# Side-chain changes in a nanobody designed against YcnE

The target is the putative monooxygenase YcnE from Planctomycetota.

Target sequence: MSISKLITIKAKLNNEQNLLELLKEMVAESKKEMGCLTYDLYQETQNPREFSLMETWESKEDLKAHKQSEHFKYFVLKAPELIEDKSSVELIHHA

Starting nanobody, numbered sequentially along the chain: QVQLQESGGGLVQPGGSLRLSCAASGSDFTILDMGWYRQAPGKQREQVATIFRFGNTFYADSVKGRFTISRDNAKNTVYLQMNSLKPEDTAVYYCNADSANSWGKLSKSWGQGTQVTVSS

The predicted pose of the binder on its target:
Amino acid sequence: MSISKLITIKAKLNNEQNLLELLKEMVAESKKEMGCLTYDLYQETQNPREFSLMETWESKEDLKAHKQSEHFKYFVLKAPELIEDKSSVELIHHA
Amino acid sequence: QVQLQESGGGLVQPGGSLRLSCAASGSDFTILDMGWYRQAPGKQREQVATIFRFGNTFYADSVKGRFTISRDNAKNTVYLQMNSLKPEDTAVYYCNADSANSWGKLSKSWGQGTQVTVSS
């Protein structure tokens, strides 16, 4: 059963561009993963520090593999410098 | 521990060009994000340009279109080509590398800095 997630990320002040480049790299590398069905990045038009990722993984095993990837580990390494706040929710797809 | 040595600073007239170089040692260069920061007297150090380990780049708005960062992994060196220099570019320029320390935390290494002065 596929897993859908919404990740909301708030950049630290003056780090919007650095976070954007890191997240664009995350998108590019994550889309290469076999079990990645969607991995789309959005930024709020009126709150440029606010970013969202819409992710769908084919299985829980694929999401686990994603969290062990080199690009995910790199994101975790850089995040404390760039990110003020982050939340994640699992979603049910209705339509 | 990453060690960084800058070169290429100097005095130049407005509209001129300089190329800064930074040689890195003490770590695998290919896994480092490399960058240039600058600090003018009485101001805080600011990010100028970064070249990430995957090759994508960041530029401060004040230098876009005038400065170009590049890296040569075979020579363990990052470059900053600075064109169309303005008096407001006058600062000490610092090379920076980001890596992981032995605890798995972000570690930032800095060079000693090289002075760039843009003056008529």

All structures and binding outcomes here are computed predictions, not measurements.

## Round 1: L106M

With L106M in the binder's CDR3, predicted binding is weaker than for the starting design, which remains the reference (the best design so far). Leucine packs against target K78 and E81. The more flexible methionine yields no reliable pose, leaving the cause unclear.

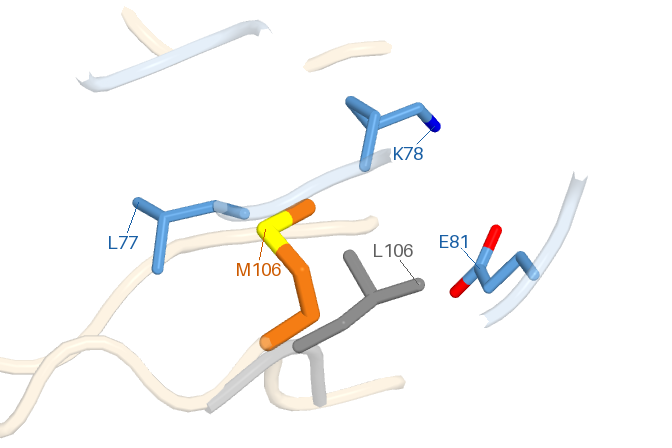
L106M near target L77, K78 and E81, with the old side chain gray, the new one orange and target residues blue. Each close-up shows one of several predicted models, with close polar atoms joined by dashes; the text counts only contacts that most of the models share.

## Round 2: D33F and R53L

Together, D33F in CDR1 and R53L in CDR2 are expected to enhance affinity, and this variant becomes the reference. Binder position 33 trades its hydrogen bond and packing with target Y74 for packing on K78, while L53 rests against Y74 as arginine did. Binder L32 now reaches Y74, F52 reaches L22, and the F54 backbone hydrogen-bonds to E25. These added contacts may explain the gain, which cannot be assigned to either change alone.

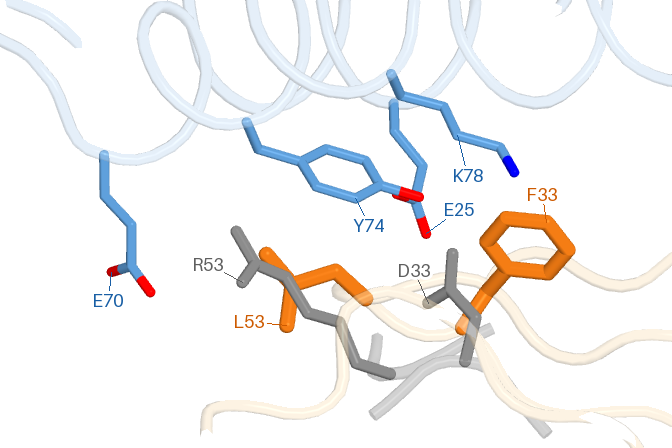
D33F and R53L with target E25, E70, Y74 and K78.

## Round 3: N56S

N56S in CDR2 ranks far lower and is dropped. Asparagine hydrogen-bonds to the side chain and backbone of target E21, and engages E25 through packing and its own backbone. The shorter serine may not reach E21, but no dependable pose is available to confirm this.

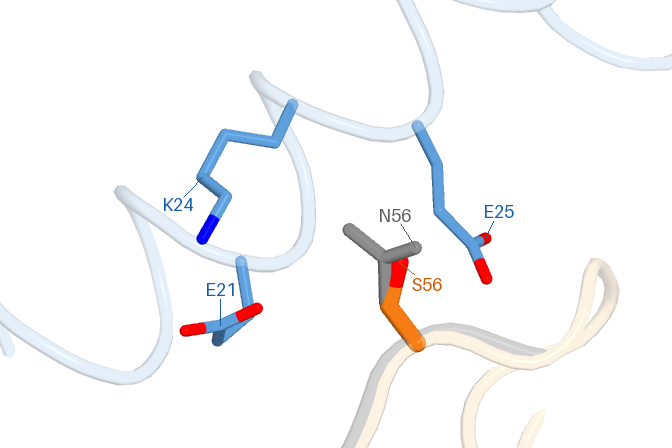
N56S with target E21, K24 and E25.

## Round 4: F52Y, L106N and K108S

Predicted affinity falls when F52Y in CDR2 joins L106N and K108S in CDR3, so the reference stands. Binder Y52 adds a hydrogen bond to target N18 but loses packing on E25, and N106 hydrogen-bonds to the L77 backbone. S108 gives up the salt bridge to E81, along with an unfavorable proximity to K78. Binder N56 also loses its bond to the E21 backbone. The losses may outweigh these and other new contacts, though no change is isolated.

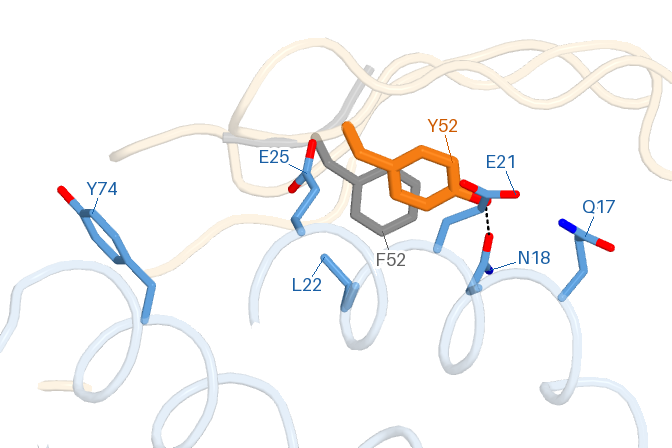
F52Y with target Q17, N18, E21, L22, E25 and Y74.

## Round 5: F58L

The modelled interface improves with F58L in CDR2, which is carried forward. Phenylalanine packs only on target Q17, whereas leucine also meets N18 and E21, suggesting that a smaller, branched side chain fits this helix surface better. The binder's L53 backbone gains a hydrogen bond to E25, while F52 leaves E25 and N56 loses its bond to the E21 backbone.

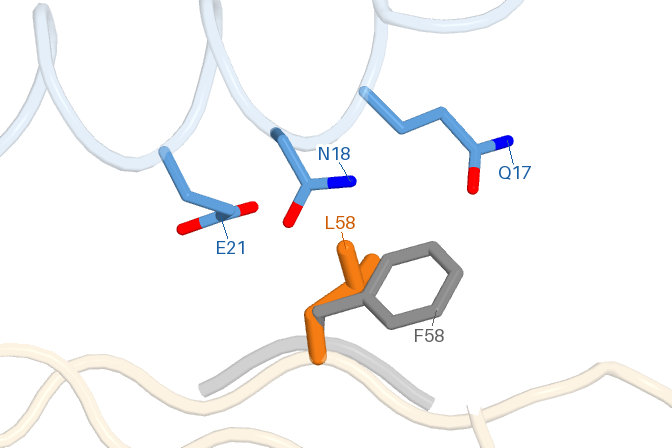
F58L with target Q17, N18 and E21.

## Round 6: F33L

F33L in CDR1 leaves predicted affinity essentially unchanged and is not kept. Phenylalanine lies against target K78, whereas leucine only grazes Y74 and K78. The ring's packing apparently contributes little.

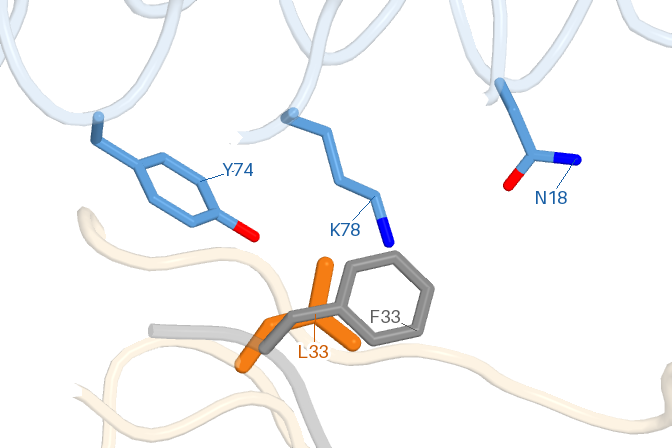
F33L with target N18, Y74 and K78.

## Round 7: F33D

F33D, which restores the starting residue, ranks higher and becomes the reference. Aspartate hydrogen-bonds to and packs on target Y74, and forms a salt bridge with K78. A carboxylate thus appears to suit this hydroxyl and amine better than either hydrophobic residue does. In CDR2, the L53 backbone bond moves from target E25 to Y74, F54 packs on Y74, and N56 regains the E21 backbone.

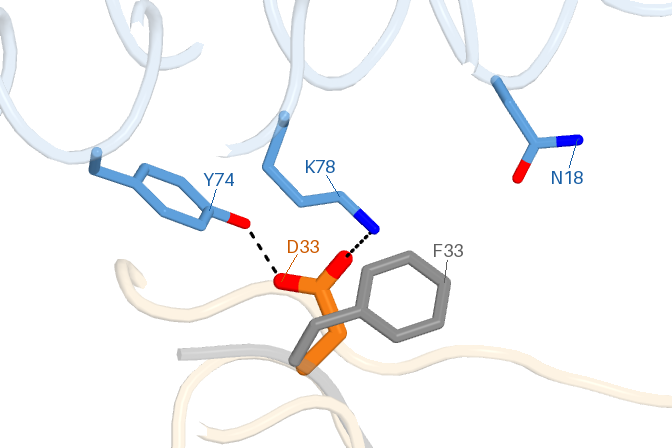
F33D with target N18, Y74 and K78.

## Round 8: L53P

Predicted binding is much weaker with L53P in CDR2, and the change is discarded. Leucine packs on target Y74 and hydrogen-bonds to it through the backbone. Proline lacks an amide hydrogen and constrains the loop, either of which could disrupt this arrangement, although the variant has no trustworthy pose.

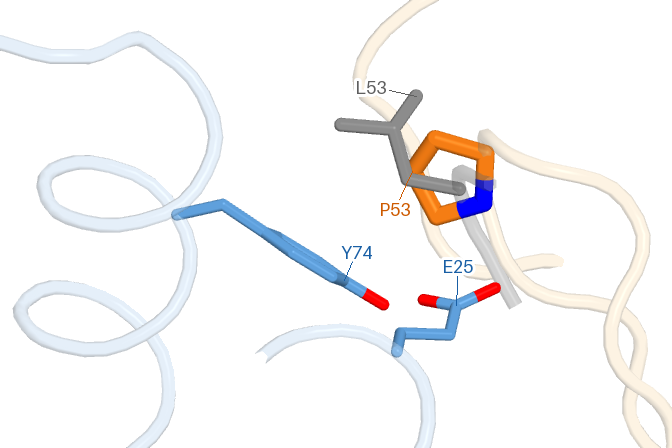
L53P laid onto the earlier design's pose, with target E25 and Y74.

## Round 9: D28T, N56S and W103G

The combination of D28T in CDR1, N56S in CDR2 and W103G in CDR3 is expected to enhance affinity, and all three are retained. Binder positions 28 and 103 make no stable target contact before or after. S56 gives up the bonds to target E21, but keeps its packing and backbone bond with E25 and adds a side-chain hydrogen bond there. Because N56S alone ranks far lower in round 3, its effect seems to depend on the surrounding sequence. The contacts do not reveal which change drives the gain.

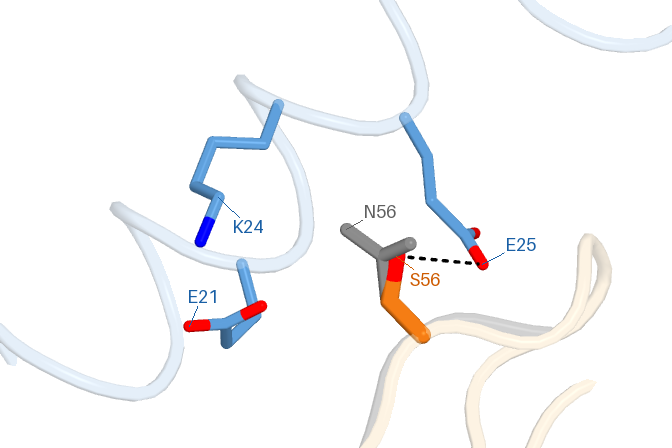
N56S with target E21, K24 and E25.

## Round 10: G104W and K108H

With G104W and K108H in CDR3, the design ranks about level with the reference, which stays in place. Glycine only brushes target L77, whereas tryptophan packs on K73 and L77, and binder L106 also reaches L77. Histidine replaces the salt bridge to E81 with a hydrogen bond and packing, and removes the like-charge pairing with K78. These effects may cancel, or each may be small.

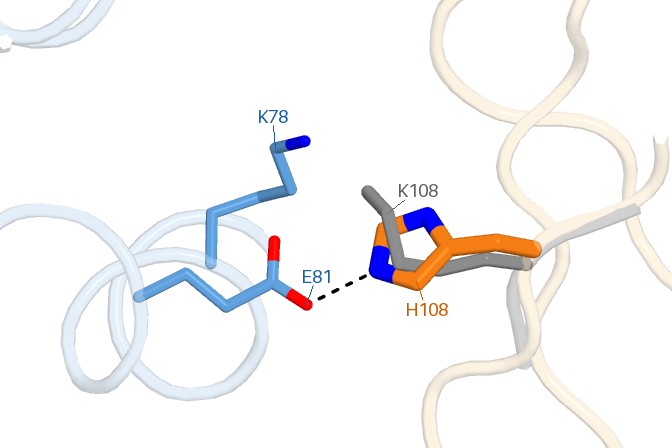
K108H with target K78 and E81.

## Round 11: A100M

A100M in CDR3 makes little difference to predicted binding and is set aside. Methionine turns alanine's marginal contact with target L77 into packing. As in round 10, covering this leucine brings no evident benefit.

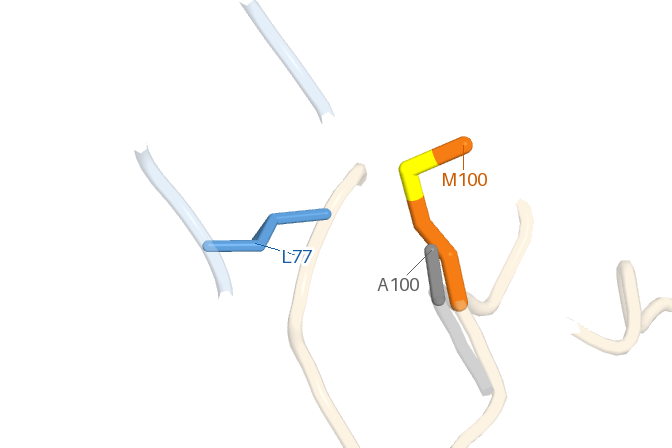
A100M with target L77.

## Round 12: F52E and L53M

The modelled interface deteriorates sharply with F52E and L53M in CDR2, and neither is kept. In the reference, binder F52 packs on target E21 and L53 engages Y74. The variant has no credible pose. Repulsion between the new glutamate and target E21 or E25 is plausible, but a contribution from methionine cannot be excluded.

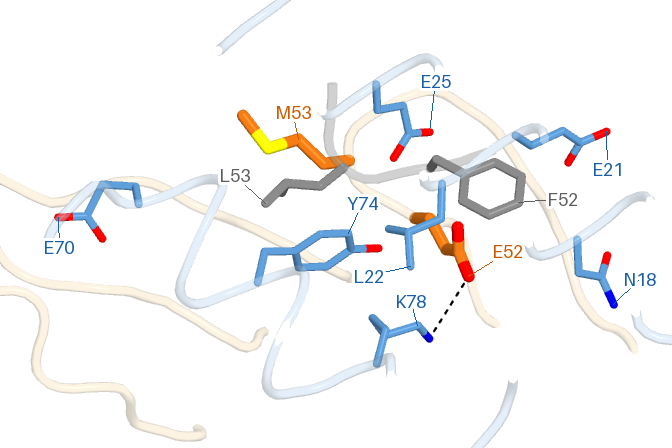
F52E and L53M with target N18, E21, L22, E25, E70, Y74 and K78.

## Round 13: F52I

F52I alone is expected to reduce affinity greatly, so the reference holds. Isoleucine packs on target E25 and Y74 instead of E21. Binder L53 loses both its packing and its backbone bond with Y74, and framework Q47 loses its hydrogen bond to N18. Hydrophobicity alone seems insufficient, and the flat ring may help seat the neighboring residues.

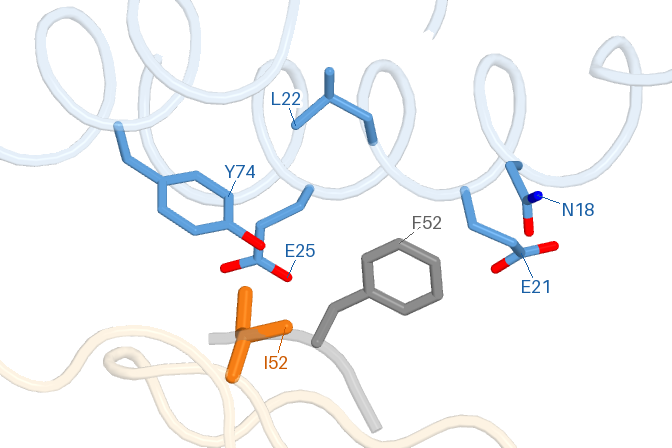
F52I with target N18, E21, L22, E25 and Y74.

## Round 14: F29D and L53R

Predicted affinity rises with F29D in CDR1 and L53R in CDR2, giving a new reference. Neither residue at binder position 29 contacts the target steadily. The restored arginine keeps leucine's packing and backbone bond with target Y74, and binder L32 gains packing on L77. A positive charge may suit the nearby target glutamates, but R53 forms no salt bridge, and the contacts explain little of the joint gain.

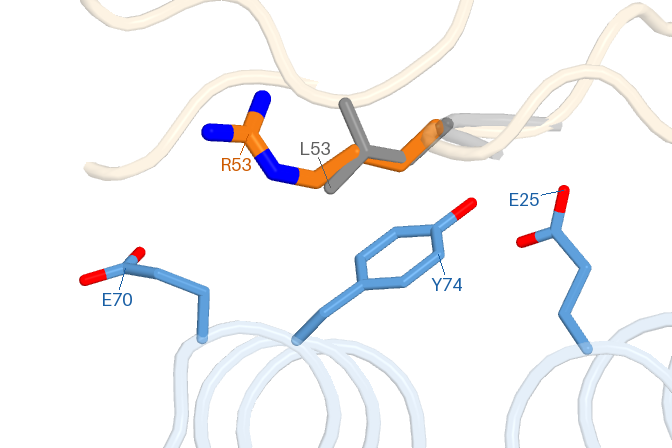
L53R with target E25, E70 and Y74.

## Round 15: L32M and R53I

L32M in CDR1 with R53I in CDR2 ranks lower, and the pair is dropped. Methionine preserves leucine's packing on target Y74 and L77. Isoleucine still touches Y74 but lacks the backbone bond, and binder F54 loses Y74 altogether. Branching close to the backbone may shift the loop, though the two changes are not separated.

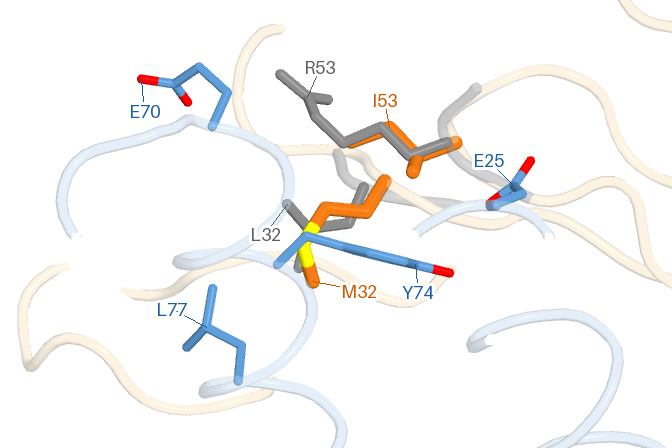
L32M and R53I with target E25, E70, Y74 and L77.

## Round 16: L58E

With L58E in CDR2, predicted affinity falls steeply and leucine is retained. Leucine packs on target Q17, N18 and E21, so glutamate would put a negative charge beside E21. Repulsion is a likely cause, but the variant's pose is unresolved.

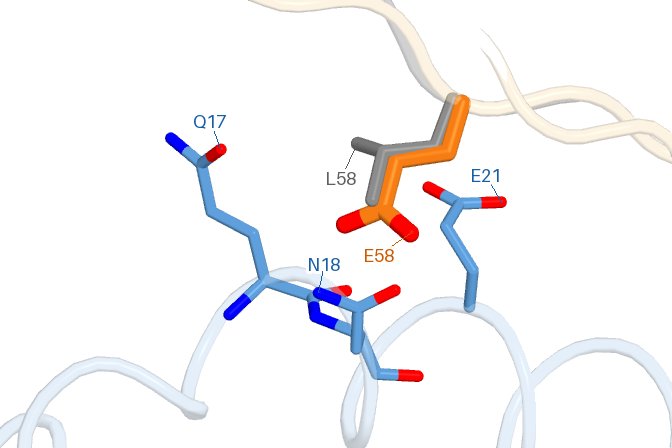
L58E laid onto the earlier design's pose, with target Q17, N18 and E21.

## The final design

The round 14 design is the best overall. It ranks far higher than the start and has a confidently modelled interface. Its net changes are D28T, F29D, N56S, F58L and W103G.

Final sequence: QVQLQESGGGLVQPGGSLRLSCAASGSTDTILDMGWYRQAPGKQREQVATIFRFGSTLYADSVKGRFTISRDNAKNTVYLQMNSLKPEDTAVYYCNADSANSGGKLSKSWGQGTQVTVSS

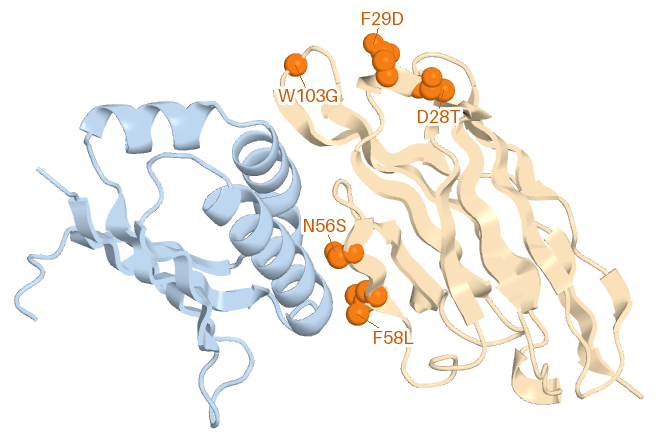
The final complex, with the target pale blue, the binder pale orange and side chains that differ from the start as orange spheres.

## What the predictions favor against YcnE

The site is helical, with target Y74 and E25 as its main anchors. Around Y74, the predictions favor hydrophobic packing from binder L32 and F54, and an aspartate at 33 that also pairs with target K78. Position 53 accommodates arginine or leucine, with its backbone bonded to Y74. Target E25 takes hydrogen bonds from the backbone of binder residues 54 to 56 and from S56, although that serine is favorable only in some contexts.

Phenylalanine is preferred at binder position 52, against target E21, L22 and E25, and leucine at 58, against Q17, N18 and E21. Binder Q47 hydrogen-bonds to N18. In CDR3, the best design keeps L106 against target K78, with salt bridges from D98 to K78 and from K108 to E81.

The predictions disfavor proline at binder position 53, isoleucine at 52, methionine at 106, and acidic residues facing target E21, at 58 and probably 52. Extra CDR3 bulk against target L77 offers no predicted advantage.